Mutating a minibinder against a bacterial carbohydrate-binding protein

Target, a bacterial carbohydrate-binding protein (possibly one domain of it): MRKTIIAPSAPTHDQPDVQWLNVPDIAHIAITSEAPDYPIENVFALTATSGWRAATSGPQILNLTFDQPQDLKCIWLKFIETEHQRTQEFLLSYSKDQGQIFHELVRQQWNFNPQNATQEIENIQVDLTAVTTLQLVITPDMSNSPLTASLCEWRMA

Starting binder, 82 residues: MEVRIRVFEGNTTDEDDLLFEFTAEATDAGELRGMSDVIEDAYRDYLRRVGRRANPETQRAEVLPPAGTPYYSNINAAPEPQ

The two are predicted to dock like this:
């Protein structure tokens, strides 16, 4: 009997076998806003949290600067939206010169739908050396609604 | 500008999973980034032409402008509500 093993789509099995950097210990972050119950520290936790949310509408900038340049092989992003239909976009960029010049890595949008599209997981394979800065620009909704940007997890190795 | 749009089977952008591609016109980056409805319509037209049901998994699309960074999106693949 022919048989196919289908990988589950559930996120609990998709986490890579990677030792994540302890980002809070090796970097600082500058952000445009955060809601009081959703501080940016949540995205770097290695346990389940409520994530980060912006306190203001419109595009948000998350600018992560390492204390020392890092070599990166993997960048993990997770977004959750269970209540609203919206199209959130992110642009991930890196710099080797402390943010003077940025190079785009990935621009991607996700059409969230409470009925069947509540989660976006991105495991971005890279081969970067001497990275001083990672930047996320998050547009909360391409339809210009008053929704605020959100991010659940941001990990890197 | 003329953009090339590539639609894939499942939550992937592997070349072996390419379903179809088409071109569309976009006048600026804002119009390019707002193409979800165009892409979804093209996917549903494709399914109708080939006599297929929608794949319940999320599909991915790659949007290729003539210059600049490729842009990625998903397609909500659930069957249309009646």
């Amino acid at each position: 009997m022919r048989k196919t093993i289908i990988a589950p789509s559930a996120p609990t099995h998709d986490q890579p076998d990677v030792q994540w950097l302890n980002v809070p210990d090796i970097a600082h972050i500058a952000i445009t806003s955060e809601a009081p119950d959703y501080p940016i520290e949540n995205v770097f936790a290695l346990t389940a949290t409520s994530g980060w949310r912006a306190a203001t509408s419109g595009p948000q900038i998350l600018n992560l600067t390492f204390d020392q340049p890092q070599d990166l092989k993997c960048i993990w992003l997770k977004f959750i939206e269970t209540e609203h239909q919206r199209t959130q976009e992110f642009l991930l960029s890196y710099s080797k010169d402390q943010g003077q010049i940025f190079h785009e890595l990935v621009r991607q949008q996700w059409n969230f739908n409470p009925q069947n599209a509540t989660q976006e997981i991105e495991n971005i394979q890279v081969d970067l050396t001497a990275v001083t800065t990672l930047q996320l620009v998050i547009t909360p909704d391409m339809s210009n609604s008053p929704l605020t940007a959100s991010l659940c997890e941001w990990r890197m190795a | 500008m003329e953009v090339r749009i590539r639609v894939f089977e499942g939550n992937t952008t592997d070349e072996d999973d390419l379903l179809f591609e088409f071109t569309a016109e976009a006048t600026d980056a804002g119009e390019l980034r707002g193409m979800s409805d165009v892409i979804e319509d093209a996917y549903r037209d494709y399914l109708r032409r080939v006599g297929r049901r929608a794949n319940p998994e999320t599909q991915r699309a790659e949007v290729l402008p003539p210059a600049g960074t490729p842009y990625y999106s998903n397609i909500n693949a659930a069957p249309e509500p009646q």

The site centered on the target strand from Arg107 to Trp110 and Asn111. Strand 4 of the binder paired with it backbone to backbone, while other binder residues reached the target's acidic Glu89, Glu104 and Glu122. All structures and binding effects here were computed, and experiments might show otherwise. Each candidate was made from, and compared with, the best design so far, called the template.

1. Under N74Y, the predicted affinity moved downward. In the template, Asn74 on strand 4 lay against target Trp110 and Asn111 and hydrogen-bonded to both the backbone and side chain of Asn111. The variant could not be placed reliably, so its contacts were unknown, but a bulky ring probably could not reproduce the amide's bonds.

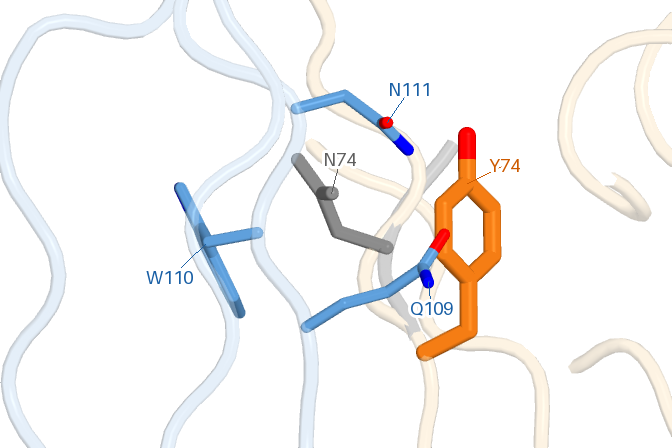
N74Y laid onto the template's pose, with the old side chain gray, the new one orange, and target Gln109, Trp110 and Asn111 blue. Here and below, any dashes link polar atoms that lie close in one sampled model; the text follows the consensus of the predictions, so the two can differ.

2. Computationally, the binder carrying T69I/Y71N/Y72H bound very unfavorably compared with the template. Loop residue Thr69 had hydrogen-bonded to target Glu104. On strand 4, Tyr71 had rested on target Arg107 and Gln109, and Tyr72 had paired with their backbones. No trustworthy pose emerged. Losing the tyrosines may have undermined the strand pairing, though no mutation was tested alone.

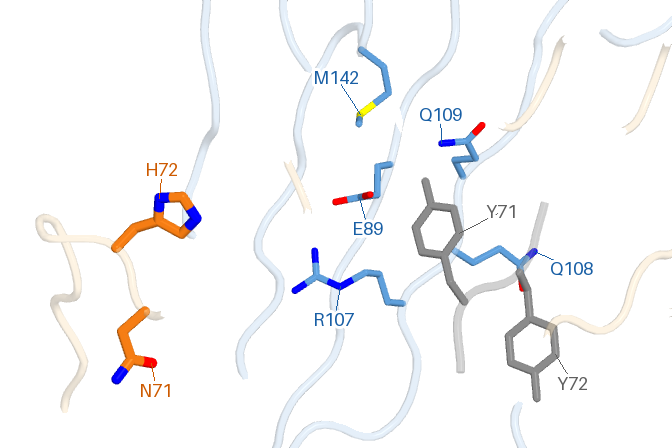
Y71N/Y72H laid onto the template's pose, with target Glu89, Arg107, Gln108, Gln109 and Met142.

3. S73T rendered the binder more potent at binding the target in the model. Ser73 on strand 4 had leaned on target Gln109, whereas Thr73 hydrogen-bonded to target Asn111. Threonine keeps the hydroxyl and adds a branch that favors strand geometry, and either the bond or the branch could have helped. This candidate became the template.

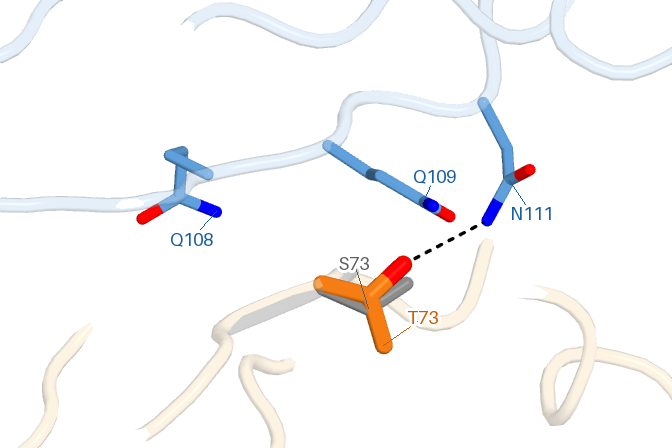
S73T with target Gln108, Gln109 and Asn111.

4. What E31R/P56G did was boost predicted binding. Neither loop position had held a steady target contact, and afterward Gly56 only grazed target Asn116. Elsewhere, binder Asn11 gained contacts with target Trp110, Ile121 and Glu122. Binder Arg33 lost its salt bridge to target Glu89 but escaped the like-charged Arg107, and binder Arg60 came off Trp110. These mixed changes did not clearly explain the gain. Both mutations were carried forward.

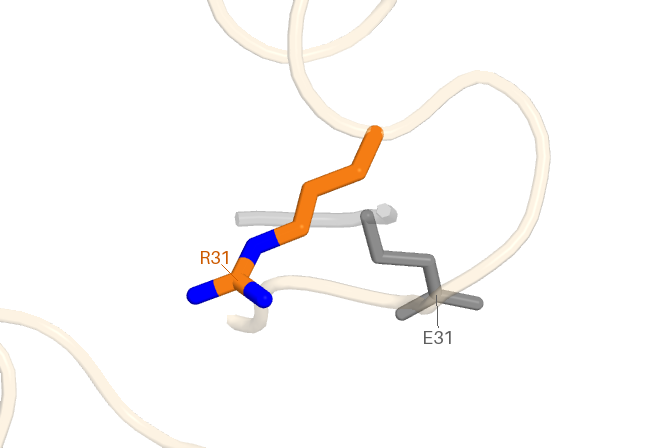
E31R, with no target residue near enough to draw.

5. All told, the M35Q/T69N/I75V variant was predicted to bind more strongly. Asn69 kept the hydrogen bond to target Glu104 and added packing against it, while loop position 35 and strand position 75 had no steady contact before or after. The pose shifted: binder Arg31 now formed a salt bridge with target Glu89, close to target Arg107, binder Arg60 returned to target Trp110, and Asn11 gave up its recent contacts. The benefit may have come from this repositioning as a whole. All three mutations entered the template.

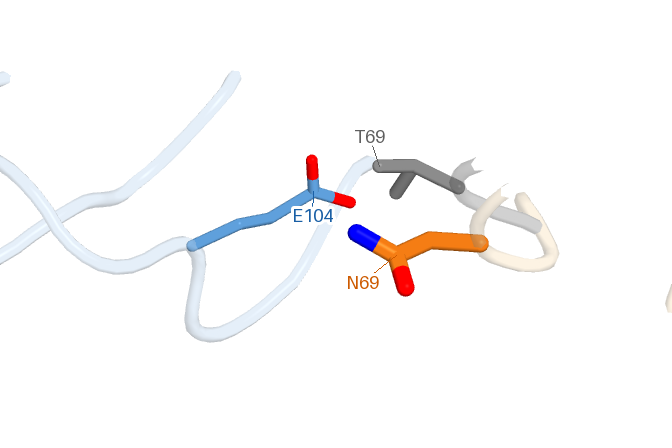
T69N with target Glu104.

6. With I5V/A29E, the modelled binder held the target more firmly. Neither position 5 on strand 1 nor position 29 in a loop engaged the target steadily in either design, so the contacts offered no explanation. An effect on the binder's own fold or charge was possible. The pair was kept.

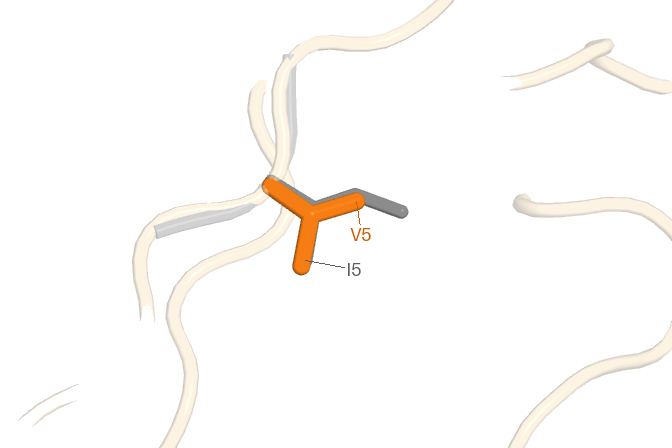
I5V, with no target residue within drawing range.

7. Under R31A/T73S, the computed affinity fell. Ala31 lost the salt bridge to target Glu89, although binder Arg33 took it over, again near target Arg107. Ser73 still bonded to target Asn111 and also engaged Gln109, while binder Asn76 lost a backbone hydrogen bond to target Asn116. The result agreed with the preference for threonine in candidate 3, but the cost of removing Arg31 could not be separated out.

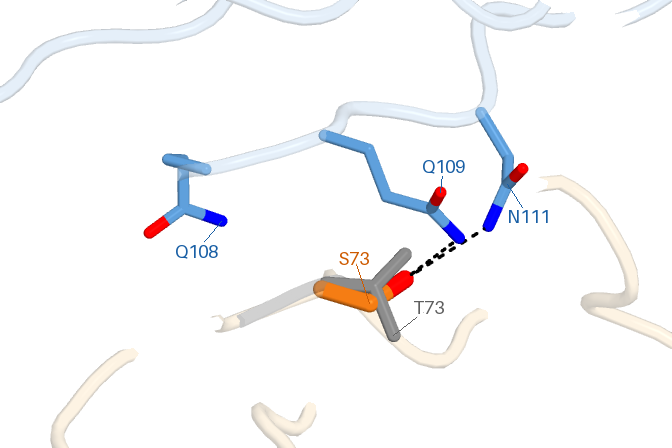
T73S with target Gln108, Gln109 and Asn111.

8. Computationally, the T58L/N74E binder compared very poorly with the template. Loop residue Thr58 and Asn74 had both sat against target Trp110, and the variant had no dependable placement. Glutamate brings a charge and, unlike an amide, cannot donate a side-chain hydrogen bond, which plausibly suited target Asn111 badly. The larger Leu58 may also have contributed.

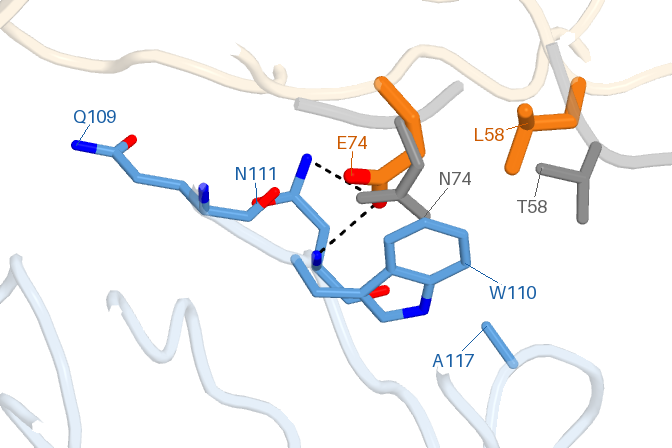
T58L/N74E with target Gln109, Trp110, Asn111 and Ala117.

9. Y71L/Y72I/N74S rendered the binder far less potent in predicted binding. Leu71 still lay along target Arg107 to Gln109, but Ile72 lost the backbone pairing with Arg107 and the packing on target Val106. Ser74 kept the backbone-mediated bonds with target Asn111 but no longer packed on it or bonded side chain to side chain. Smaller residues seemed to loosen strand 4 at both ends.

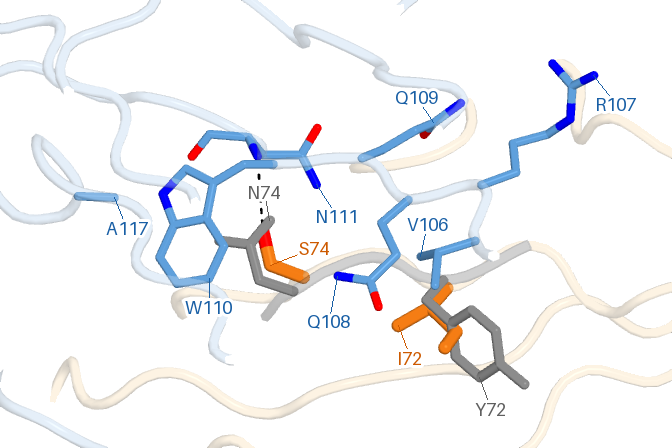
Y72I/N74S with target Val106 through Asn111 and Ala117.

10. The effect of N11A/N74S was to reduce expected binding. Loop residue Asn11 had only brushed target Trp110, and Ala11 made no steady contact. Ser74 again stayed on Trp110 while losing part of the hold on target Asn111. The short serine was the likelier cause, though it was not isolated.

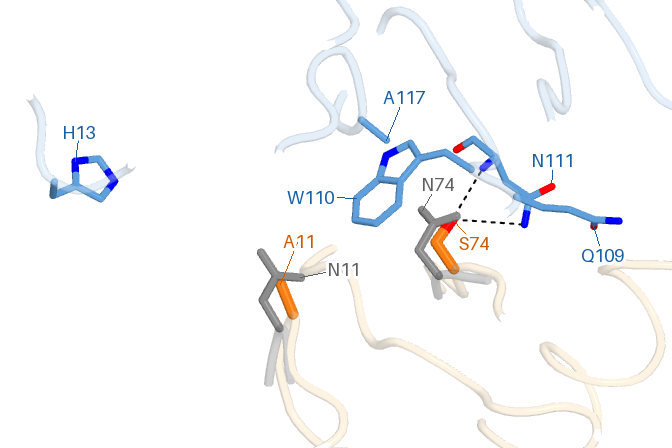
N11A/N74S with target His13, Gln109, Trp110, Asn111 and Ala117.

11. All told, the Y71L/N74H variant bound far more weakly in the model. Its position on the target was too uncertain to read contacts from. Leu71 had been compatible with a defined pose in candidate 9, whereas a ring at position 74 had not in candidate 1. That hinted, without proof, that histidine fitted poorly beside target Trp110 and Asn111.

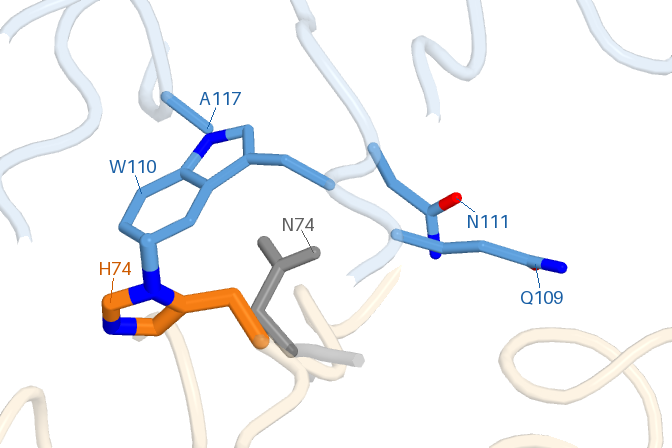
N74H with target Gln109, Trp110, Asn111 and Ala117.

12. With T58V/N69H/P70S, the binder was predicted to hold the target less firmly. Val58 preserved the packing on target Trp110, His69 touched target Glu104 without a hydrogen bond, and position 70 remained marginal to the interface. Binder Asn74 also stopped packing on target Asn111. Removing the proline may have slackened the loop leading into strand 4, but the three effects were confounded.

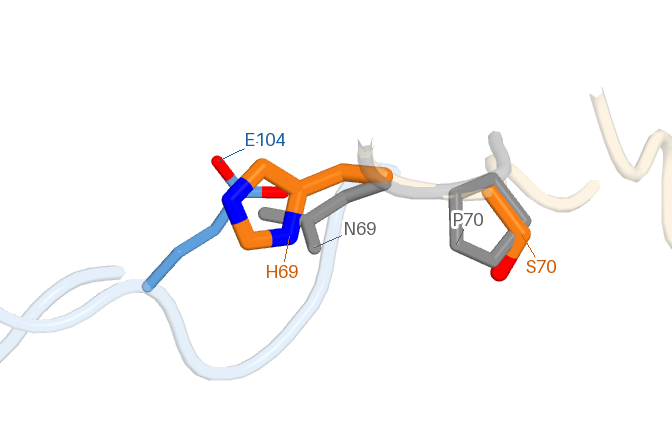
N69H/P70S with target Glu104.

13. Under N11R/Y72Q, the predicted affinity dropped steeply. Arg11, like the asparagine before it, only skimmed target Trp110. Gln72 retained the backbone pairing with target Arg107 and Gln109, but left Val106 and traded a hydrogen bond to Gln108 for packing. Backbone pairing alone thus appeared insufficient, and the aromatic ring probably mattered, although a penalty from Arg11 could not be excluded.

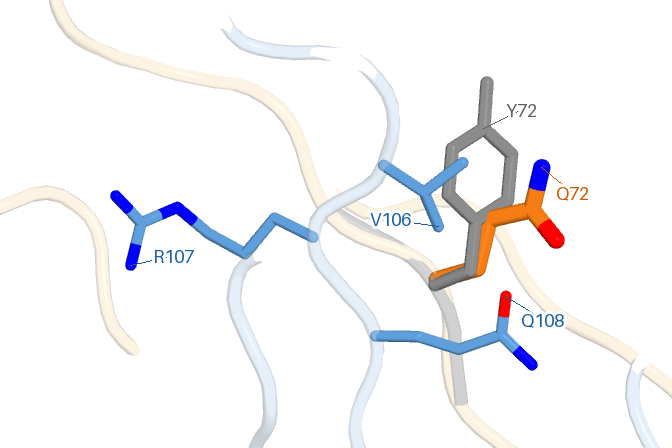
Y72Q with target Val106, Arg107 and Gln108.

14. Computationally, the binder carrying Q35G/A78I bound comparably to the template. Gly35 gave up a faint contact with target Gln109, and Ile78 settled against target Asn116, which alanine had hardly reached. Either these loop positions were tolerant or their effects cancelled. The template was left unchanged.

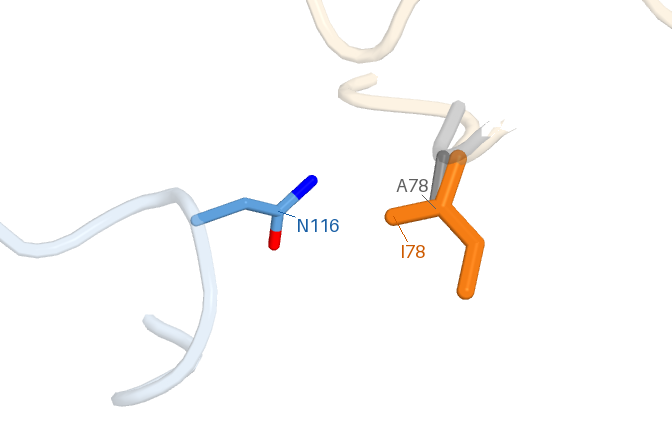
A78I with target Asn116.

15. R60T made the binder much less potent at binding the target, as modelled. From strand 3, Arg60 had lain against target Trp110, hydrogen-bonded to Gln108 and the Ile121 backbone, and formed a salt bridge with Glu122. Thr60 held none of these. This single mutation suggested that the patch needed arginine's reach and positively charged, bond-donating tip.

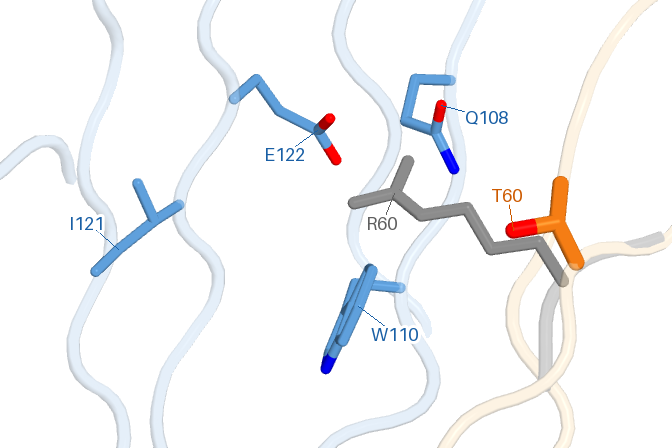
R60T with target Gln108, Trp110, Ile121 and Glu122.

16. Overall, the N74T/N76R/A78S variant was expected to bind more weakly. Thr74 lost the packing on target Asn111 and the bond to its backbone. In the following loop, Arg76 picked up that bond and a salt bridge to target Glu120, while Ser78 had no steady contact. Binder Thr58 left target Trp110, and binder Arg60 lost target Ile121. The new charge pair apparently did not repay these losses.

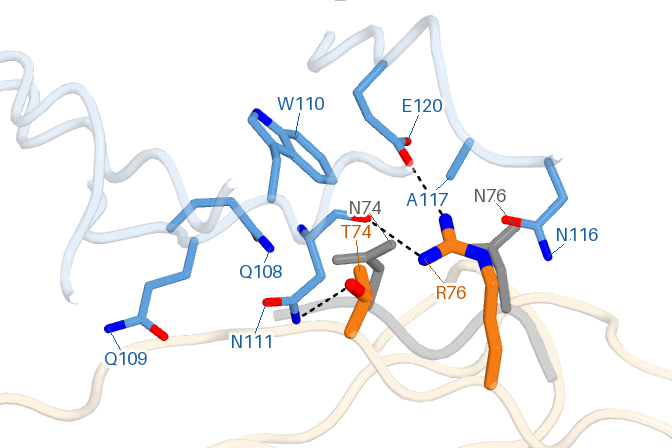
N74T/N76R with target Trp110, Asn111, Asn116, Ala117 and Glu120 among the residues drawn.

17. With N69Q, the binder held the target about as firmly in the prediction. Gln69 still packed against target Glu104 but no longer hydrogen-bonded to it, and binder Gln35 gained a bond to target Ser143. The Glu104 bond therefore seemed dispensable, or easily compensated. The mutation was not kept.

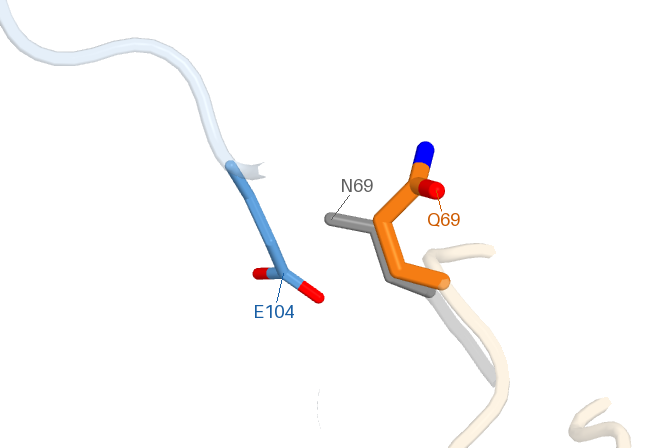
N69Q with target Glu104.

18. Under N74Q, the computed affinity hardly moved. Gln74 reproduced the asparagine's packing on target Trp110 and Asn111 and all its hydrogen bonds to Asn111. As the only replacement here that retained a neutral amide, it suggested that this group mattered more than exact length. The template stayed as it was.

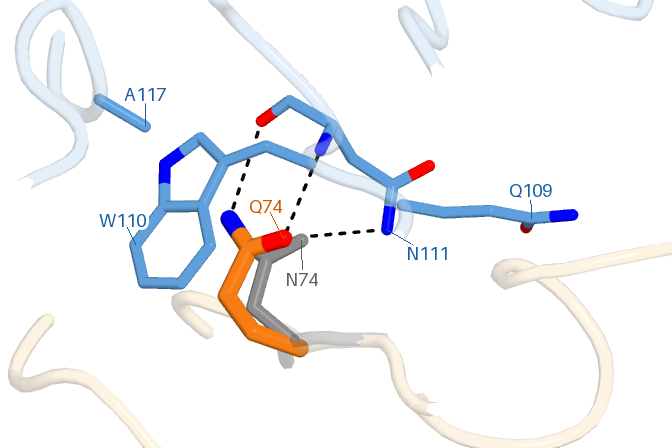
N74Q with target Gln109, Trp110, Asn111 and Ala117.

The best design overall was candidate 6, which carried I5V/A29E/E31R/M35Q/P56G/T69N/S73T/I75V and was predicted to bind far better than the start.

Final sequence: MEVRVRVFEGNTTDEDDLLFEFTAEATDEGRLRGQSDVIEDAYRDYLRRVGRRANGETQRAEVLPPAGNPYYTNVNAAPEPQ

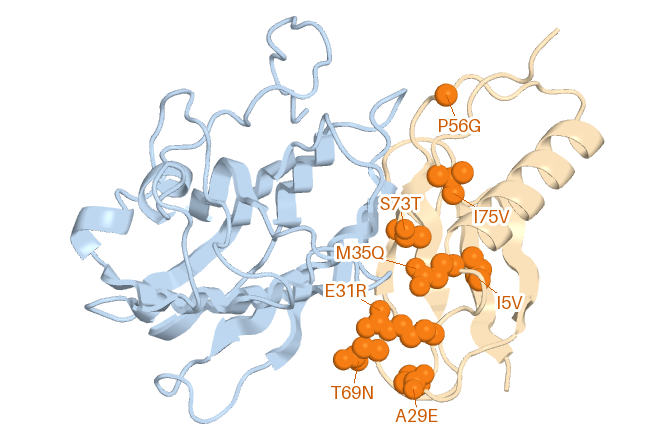
The final complex, with the target pale blue, the binder pale orange, and side chains that differ from the start as orange spheres.

The predictions favored a binder strand paired with target Arg107 to Asn111 and supported by specific side chains. These were tyrosines at 71 and 72 to cover target Val106, Arg107 and Gln109, threonine over serine at 73, and a neutral amide, Asn or Gln, at 74 against target Trp110 and Asn111. They strongly favored Arg60, spanning target Trp110 and Glu122. Around this core, the best binder placed Thr58 on target Trp110, Arg31 by Glu89, Asn76 by Asn116 and Ala117, and Asn69, for which glutamine also served, on Glu104.

The predictions argued most directly against shortening Arg60 to threonine or putting tyrosine at 74. Candidates with histidine, glutamate, serine or threonine at 74, or without either tyrosine at 71 and 72, also fared worse, though always with other mutations present.